# Fitting a minibinder to fluoroacetyl-CoA thioesterase

A protein surface that mixes exposed backbone with oily and polar side chains poses a chemical problem: a partner must cover the oily parts while replacing the hydrogen bonds that polar groups lose with water. Here that surface belongs to fluoroacetyl-CoA thioesterase from Eubacteriales, and the partner is a 63-residue minibinder. All structures and binding effects described here are computed, not measured.

Target sequence: MDFGIKEGIKNTMEFTVTHADTADAAGNKGINVLASPVMICWIEQTCLKAVLPLLPEGYDTVGTSFNFLHLAATPVGQKVRVEAELTEVVKGKMLTFEVKVYDEKGKICKGTHGRAVVNREQFFGNL

Starting binder: SKLVIEFTFESPSYSEKFIYLSSLASAFLKNKNYAISFSQERVEKDGKTYFKYRIVVFEKEEN

Modelled complex:
């Protein structure tokens, strides 16, 4: 199945760090900075939303991999910008994104994220 | 770069263990000399899909 997904697709999303997004809120008391898994979730959302509108009804993408370098702490109240670019498509459905993440001081993360296009009923119906 | 801490484990899905350990590791970023590498890879065992997670806290190269 060819979904028409091509390399070069980009998406950018902006988030503001709240206390709920911190390591403190996750149970690591006193650590009032953006937790890495929250940032990873924002990256996944940004990549998902880059391609989901191109898919026919009944199709979705699922995360298959990531490899990120988290470089700097970001305090509550700062804006975070996630930039994703689709750089590789294999067999029309295996997607690799290059990702860069910035806060108000500069780059805080870089890396790659893999996703696969799946039929929702076939993939989740067998769980 | 100089390794400080490494966690490696497998889980059938996006796990509470990964969330907890990666959140704890985030504390190191308050010191600008540290960075954290996160990876997730799909692996197959006995016909079932699992995810291998790796979290590495390391000291950045000197400047």
């Amino acid at each position: 199945m060819d979904f028409g997904i091509k390399e070069g697709i980009k998406n950018t999303m902006e988030f503001t760090v709240t206390h709920a997004d911190t390591a403190d809120a996750a149970g690591n008391k006193g650590i009032n900075v953006l937790a890495s898994p929250v940032m990873i979730c924002w990256i996944e959302q940004t990549c998902l939303k880059a391609v989901l509108p191109l898919l026919p009804e009944g199709y979705d993408t699922v995360g298959t991999s990531f490899n990120f370098l988290h470089l700097a702490a970001t305090p509550v109240g700062q804006k975070v910008r996630v930039e994703a670019e689709l750089t590789e498509v294999v067999k029309g459905k295996m997607l690799t994104f290059e990702v860069k993440v910035y806060d108000e001081k500069g780059k805080i993360c870089k890396g790659t994220h893999g996703r696969a296009v799946v039929n929702r009923e076939q993939f989740f119906g067998n769980l | 770069s100089k390794l400080v801490i490494e966690f490696t484990f497998e889980s059938p899905s996006y796990s509470e263990k990964f969330i907890y350990l990666s959140s704890l590791a985030s504390a190191f970023l308050k010191n600008k000399n540290y960075a954290i590498s996160f990876s997730q890879e799909r692996v197959e065992k006995d016909g079932k899909t699992y995810f291998k997670y790796r979290i590495v806290v390391f000291e950045k190269e000197e400047n």

The binder lays its second strand along a target strand and its helix against neighboring helices and loops. Each round changes the running best, initially this starting binder. Residues are the binder's unless marked as the target's.

## Round 1: p.Gln40His

Q: Gln40, in the second strand, pairs backbones with target Phe66 and packs against it. Does p.Gln40His compromise predicted binding?

A: Yes, so it is dropped. Histidine keeps both interactions and also reaches target Ser65. Its rigid ring may fit poorly between the paired strands, though the contacts show no obvious fault.

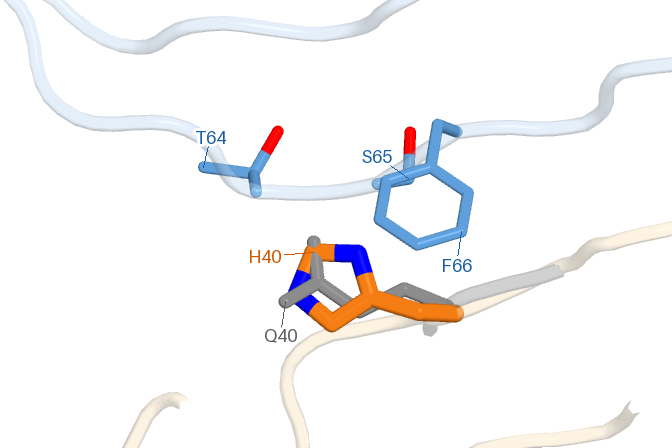
The p.Gln40His change beside target Thr64, Ser65 and Phe66, with the old side chain gray, the new one orange and target residues blue. Each close-up shows one of several predicted models, with close polar atoms joined by dashes; the text follows the consensus of the predictions, so the two can differ.

## Round 2: p.Leu24His and p.Ser39Asn

Q: Helix residue Leu24 rests on target Asn28, and strand residue Ser39 on target Asn67. Is predicted binding lower or higher after p.Leu24His and p.Ser39Asn?

A: Essentially the same, and neither is kept. His24 still meets target Asn28, while Asn39 hydrogen-bonds to target Asn67. That bond may merely replace one with water.

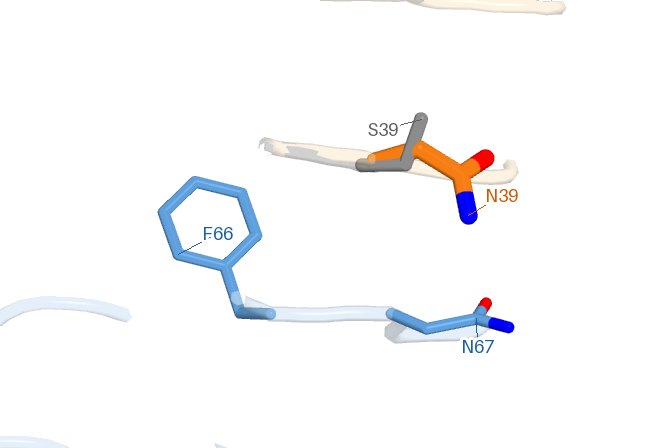
The p.Ser39Asn change near target Phe66 and Asn67.

## Round 3: p.Ile19Val and p.Lys30Ser

Q: Helix residue Ile19 grazes target Pro37, and loop residue Lys30 brushes target Gly30, Val33 and Ala73. Is the computed effect of p.Ile19Val with p.Lys30Ser enhancing, neutral or detrimental?

A: Neutral, leaving the running best unchanged. Val19 settles against target Pro37, and Ser30 only skims target Ala73. Neither original side chain seems to contribute much.

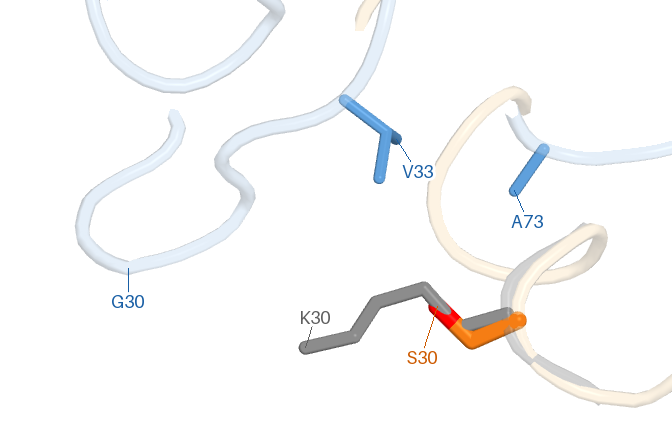
The p.Lys30Ser change with target Gly30, Val33 and Ala73.

## Round 4: p.Ser22Ile and p.Phe51Ala

Q: Ser22, in the helix, sits against target Pro37, while Phe51, in the third strand, covers target Thr64. Do p.Ser22Ile and p.Phe51Ala compromise predicted binding?

A: They do, and both are discarded. Ile22 touches target Ser36 as well as Pro37. Ala51 loses contact, and Arg42 loses its backbone bond to target Thr64. Either change could be responsible.

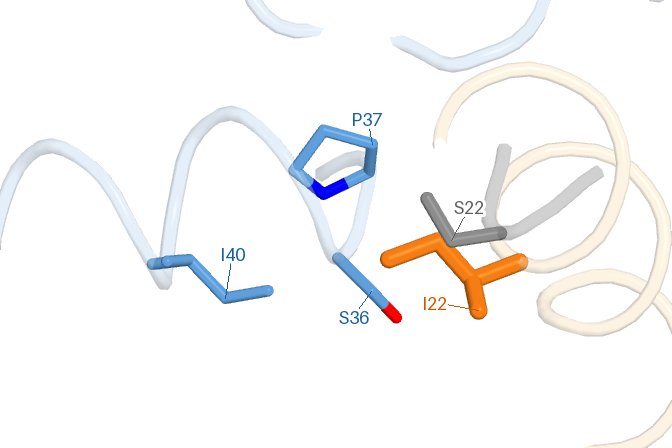
The p.Ser22Ile change against target Ser36, Pro37 and Ile40.

## Round 5: p.Leu24Asn

Q: Leu24 leans on target Asn28. Is modelled binding lower or higher after p.Leu24Asn?

A: Neither, so leucine stays. Asn24 hydrogen-bonds to target Asn28, while Leu29 slips off target Leu71 and Phe38 off target Phe66. The gain and losses may cancel.

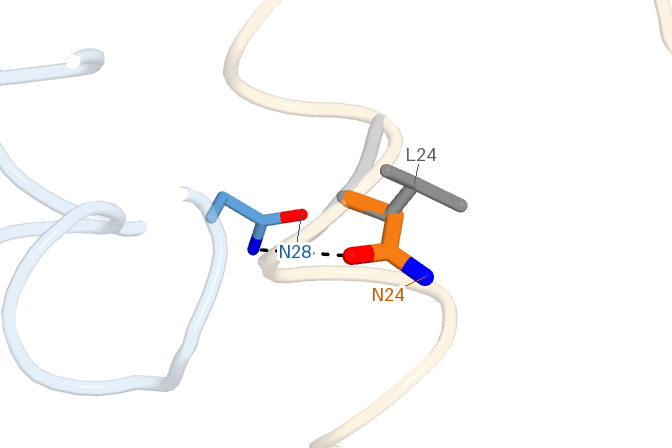
The p.Leu24Asn change beside target Asn28.

## Round 6: p.Ile19Leu

Q: Ile19 lies at the fringe of target Pro37. How would you classify the effect of p.Ile19Leu on predicted affinity?

A: Neutral, and it is not adopted. Leucine makes the same glancing contact, so branching probably matters little here.

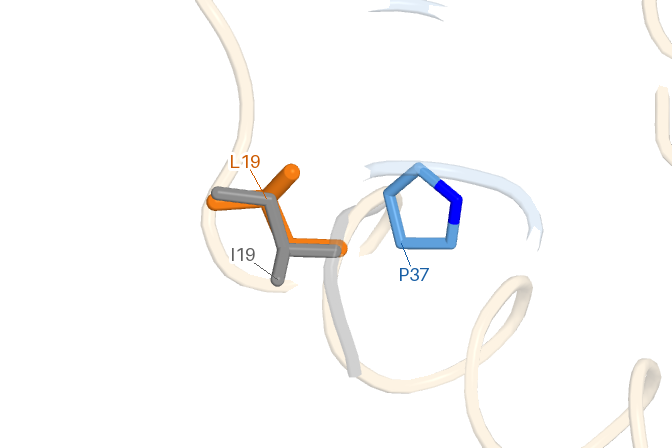
The p.Ile19Leu change near target Pro37.

## Round 7: p.Tyr14His and p.Lys30Ser

Q: Loop residue Tyr14 packs against target Phe66, and Lys30 skims the target around Val33 and Ala73. Do p.Tyr14His and p.Lys30Ser compromise computed binding?

A: No, it holds about level, and neither is retained. His14 has no lasting contact, Ser30 stays peripheral, and Arg42 gains packing on target Thr64. In this pose, tyrosine's contact appears dispensable.

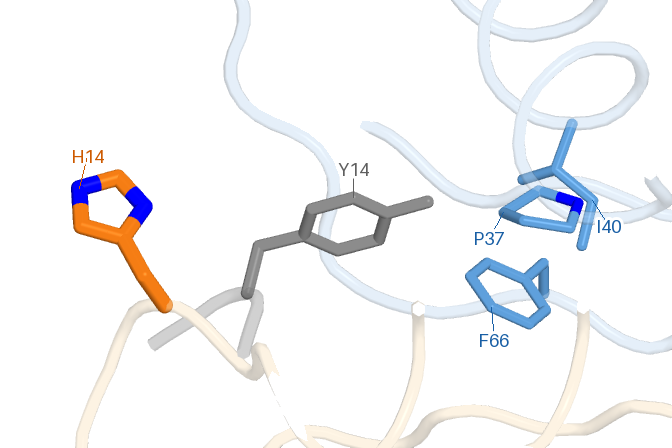
The p.Tyr14His change with target Pro37, Ile40 and Phe66.

## Round 8: p.Ala27Asp and p.Ile36Ala

Q: Helix residue Ala27 touches target Ile31, and strand residue Ile36 pairs backbones with target His70. Is predicted binding lower or higher after p.Ala27Asp and p.Ile36Ala?

A: About the same, so the running best stands. Both contacts survive, although Leu29 leaves target Leu71 and Phe38 leaves target Phe66. Alanine offers the same backbone groups as isoleucine, which likely preserves the pairing.

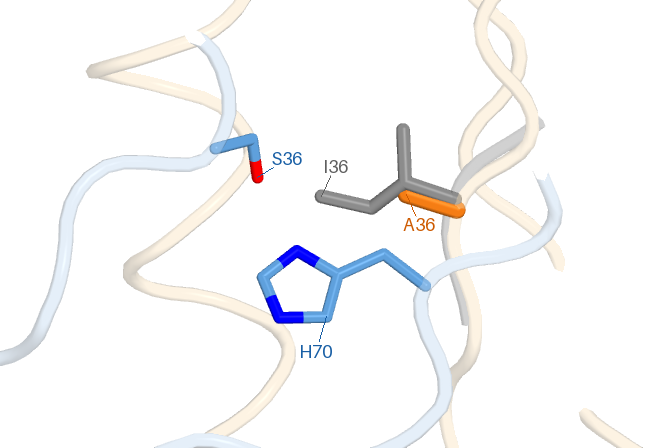
The p.Ile36Ala change beside target Ser36 and His70.

## Round 9: p.Arg42Tyr

Q: Arg42, in the second strand, bonds backbone to backbone with target Thr64. Is p.Arg42Tyr predicted to be enhancing, neutral or detrimental?

A: Neutral, and arginine remains. Tyrosine keeps the bond and adds packing on target Thr64, suggesting that the positive charge is not essential.

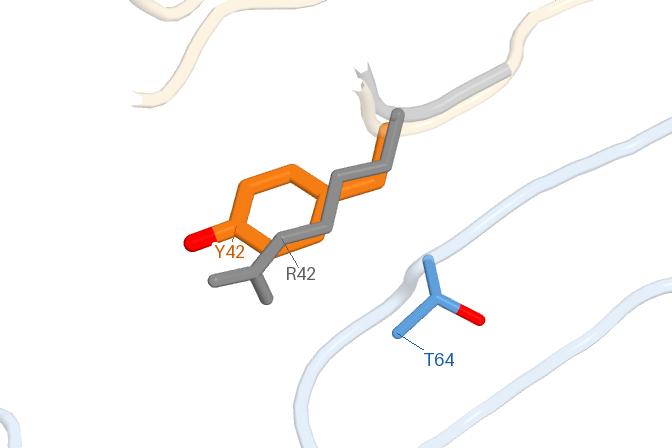
The p.Arg42Tyr change next to target Thr64.

## Round 10: p.Ser22Met

Q: Ser22 lies against target Pro37. Does p.Ser22Met compromise modelled binding?

A: Yes, severely, and it is rejected. Methionine touches target Pro37 and Ile40, but Phe18 loses target Ile40 and Ser23 loses target Pro37. The long side chain seems to displace its neighbors at a spot that suits serine.

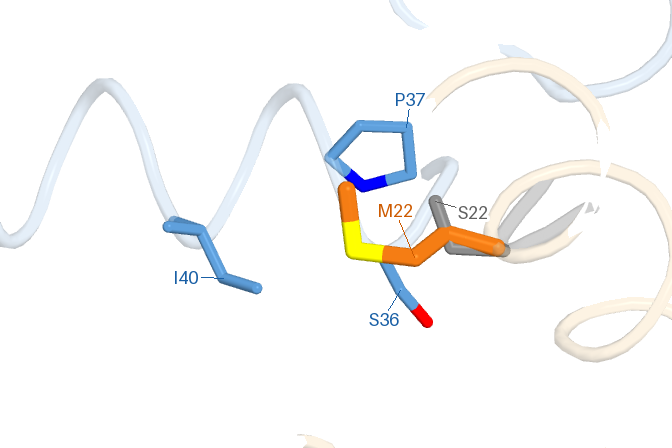
The p.Ser22Met change among target Ser36, Pro37 and Ile40.

## Round 11: p.Leu24Glu and p.Phe51Arg

Q: Leu24 contacts target Asn28, and Phe51 contacts target Thr64. Is computed binding lower or higher after p.Leu24Glu and p.Phe51Arg?

A: Essentially unchanged, and neither goes forward. Glu24 only grazes target Asn28, Arg51 only grazes target Gly63, and Arg42 loses its backbone bond to target Thr64. New packing, by Ser26 on target Ala35 and Ser36 and by Lys30 on target Ile31, may compensate.

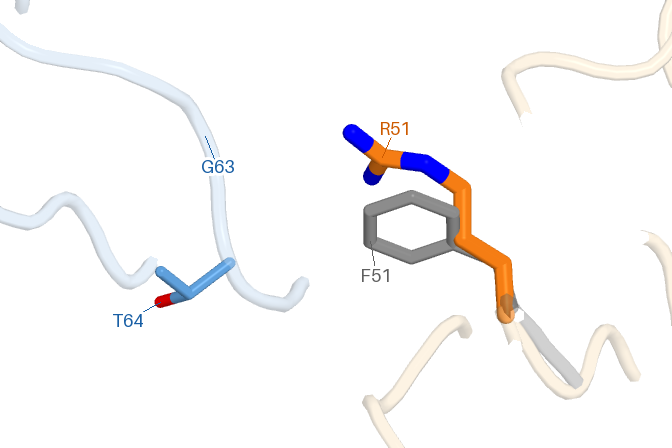
The p.Phe51Arg change near target Gly63 and Thr64.

## Round 12: p.Ser26Thr

Q: Helix residue Ser26 hydrogen-bonds to both the backbone and side chain of target Ser36. How would you classify the predicted effect of p.Ser26Thr?

A: Enhancing, and this becomes the running best. Threonine keeps those bonds and packs on target Ala35, although Leu29 releases target Leu71. Its extra methyl group probably fills space while the hydroxyl still serves its polar partner.

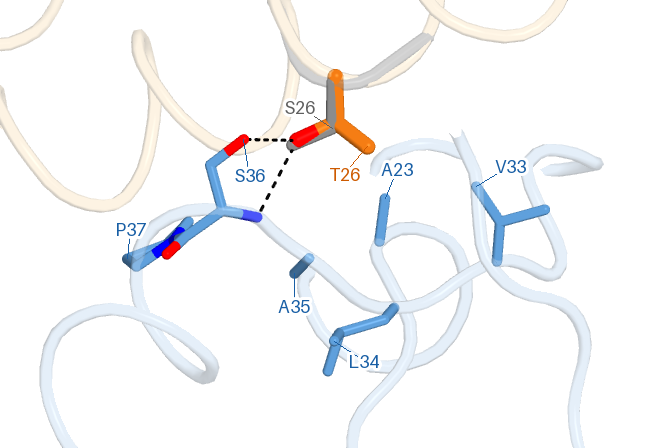
The p.Ser26Thr change surrounded by target Ala23, Val33, Leu34, Ala35, Ser36 and Pro37.

## Round 13: p.Lys30Pro and p.Gln40Ala

Q: Lys30 brushes target Gly30 and Ala73, while Gln40 pairs with and packs against target Phe66. Do p.Lys30Pro and p.Gln40Ala compromise predicted binding?

A: No, they strengthen it, and both join Thr26 in the running best. Pro30 packs on target Ala73, and Ala40 preserves the interactions with target Phe66. Tyr14 now hydrogen-bonds to the backbone of target Cys41 and rests on that residue and target Glu44. Phe18 leaves target Ile40, and Ser39 leaves target Asn67. Proline may stiffen the loop and alanine may allow closer seating, but the credit cannot be divided.

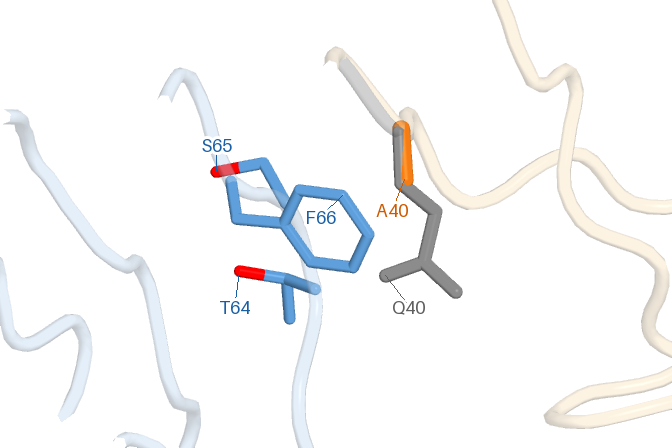
The p.Gln40Ala change along target Thr64, Ser65 and Phe66.

## Round 14: p.Ser13Gly and p.Ile36Val

Q: Loop residue Ser13 has no stable target contact, and Ile36 pairs backbones with target His70. Is modelled binding lower or higher after p.Ser13Gly and p.Ile36Val?

A: Lower, so both are dropped. Gly13 also makes no lasting contact, Val36 keeps the pairing, and Ser39 regains target Asn67. These contacts do not explain the decline, though glycine might loosen the loop carrying Tyr14.

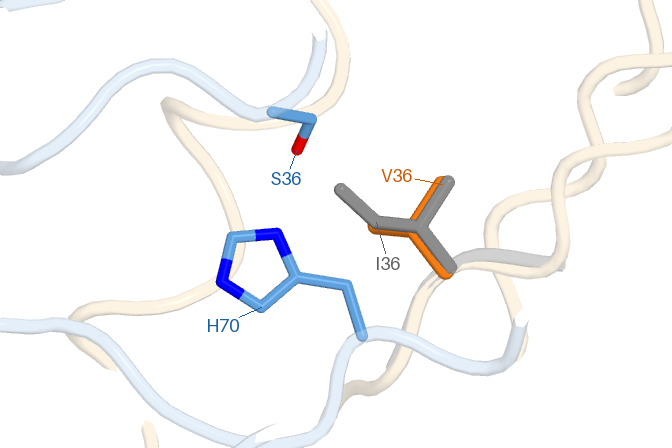
The p.Ile36Val change beside target Ser36 and His70.

## Round 15: p.Phe18Ile

Q: Helix residue Phe18 packs against target Pro37 and Phe66. Is the computed effect of p.Phe18Ile enhancing, neutral or detrimental?

A: Strongly detrimental, and phenylalanine stays. Isoleucine finds no steady contact, and Tyr14 loses target Cys41 and Glu44. The aromatic ring apparently spans a gap that a shorter, branched side chain cannot, however oily.

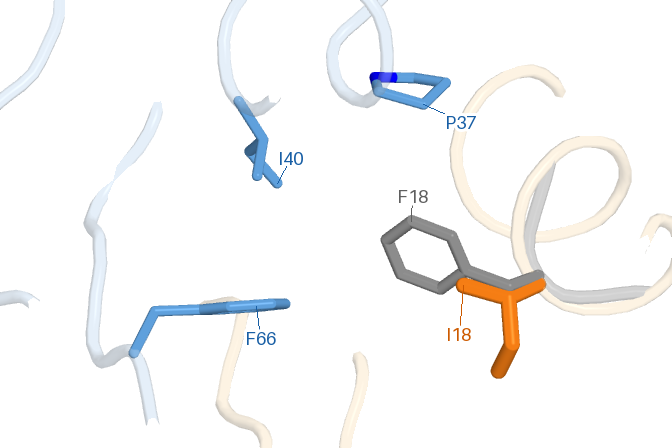
The p.Phe18Ile change facing target Pro37, Ile40 and Phe66.

## Round 16: p.Ile19Val and p.Ser22Ala

Q: Ile19 grazes target Pro37, and Ser22 packs against it. Do p.Ile19Val and p.Ser22Ala compromise predicted binding?

A: Yes, and neither is kept. Both new residues touch target Pro37 and Phe18 regains target Ile40, but Tyr14 loses target Cys41 and Glu44. Valine was tolerated in round 3, so suspicion falls on alanine, without proof. Serine's hydroxyl may matter as well as its size.

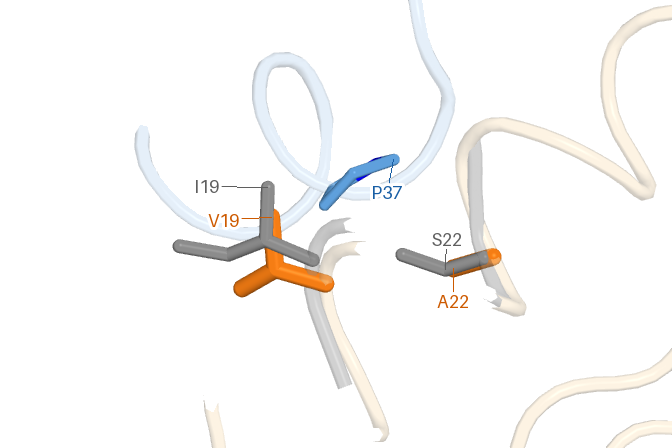
The p.Ser22Ala and p.Ile19Val changes beside target Pro37.

## Round 17: p.Tyr20Phe

Q: Helix residue Tyr20 makes only glancing contact with target Asn28. Is predicted binding lower or higher after p.Tyr20Phe?

A: Neither, and tyrosine is retained. Phenylalanine skims the same residue, so the hydroxyl appears to add little.

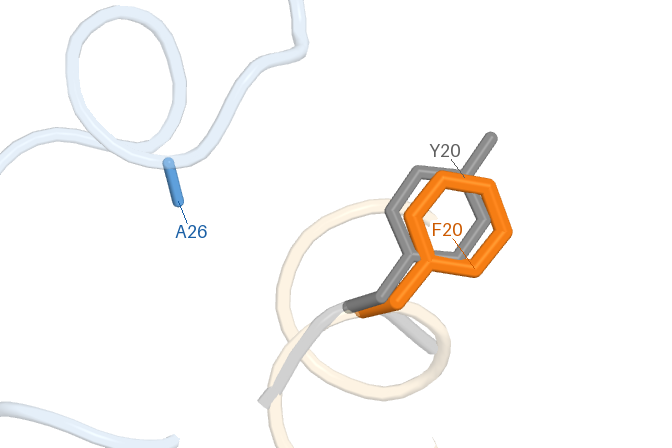
The p.Tyr20Phe change near target Ala26.

## Round 18: p.Ala27Ile and p.Tyr53Glu

Q: Ala27 meets target Ile31, and Tyr53, in the third strand, rests on target Phe66. How would you classify the modelled effect of p.Ala27Ile with p.Tyr53Glu?

A: Detrimental, so both are discarded. Ile27 touches target Asn28 as well as Ile31, while Glu53 loses contact. Trading an aromatic ring for a charge beside target Phe66 is a plausible cause, but neither change is tested alone.

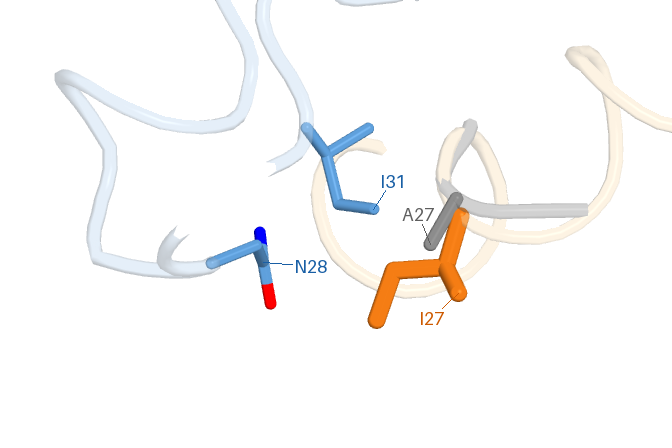
The p.Ala27Ile change against target Asn28 and Ile31.

## Round 19: p.Tyr14Asp

Q: Tyr14 bonds to the backbone of target Cys41 and packs on that residue and target Glu44. Does p.Tyr14Asp compromise predicted binding?

A: It does, and it is rejected. Aspartate makes no lasting contact, even as Phe18, Ile19 and Ser39 gain packing. It is probably too short and may be repelled by target Glu44. Histidine's tolerance in round 7 comes before tyrosine has these contacts to lose.

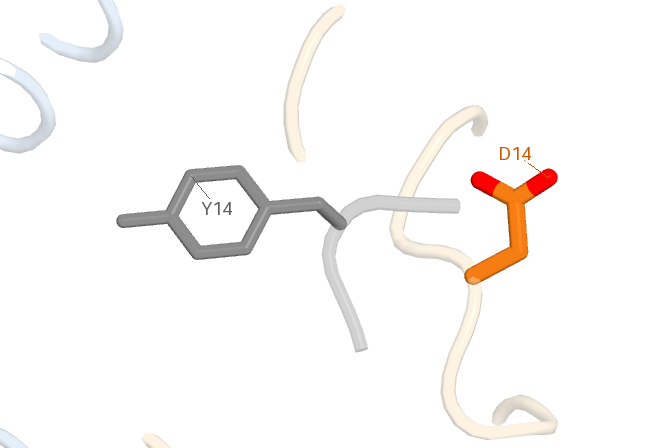
The p.Tyr14Asp change, with the old binder laid onto the new pose and no target residue close enough to be drawn.

## What this target wants

The best design comes from round 13 and carries p.Ser26Thr, p.Lys30Pro and p.Gln40Ala. It is predicted to bind far better than the start, with a confidently modelled interface.

Final binder: SKLVIEFTFESPSYSEKFIYLSSLATAFLPNKNYAISFSAERVEKDGKTYFKYRIVVFEKEEN

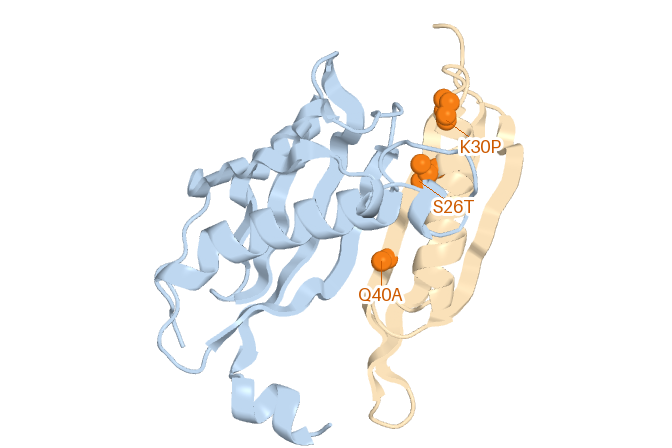
The whole final complex, with the target pale blue, the binder pale orange and side chains that differ from the start as orange spheres.

The predictions favor a binder strand whose positions 36, 38, 40 and 42 pair backbones with target His70, Phe68, Phe66 and Thr64. Around target Phe66 they favor aromatic rings, most clearly Phe18. Tyr53 has less direct support, and Phe38 is never varied.

Elsewhere they favor serine at 22 against target Pro37, threonine at 26 to combine bonding to target Ser36 with packing on target Ala35, and tyrosine at 14 reaching target Cys41 and Glu44. Pro30 and Ala40 are favored as a pair. Positions 19, 20 and 24 tolerate the alternatives tried, apart from the shared decline in round 16.

The models argue against replacing Ser22, especially with methionine, and against isoleucine at 18, histidine at 40 and aspartate at 14. An added contact alone is no assurance of stronger predicted binding, so check what its neighbors lose.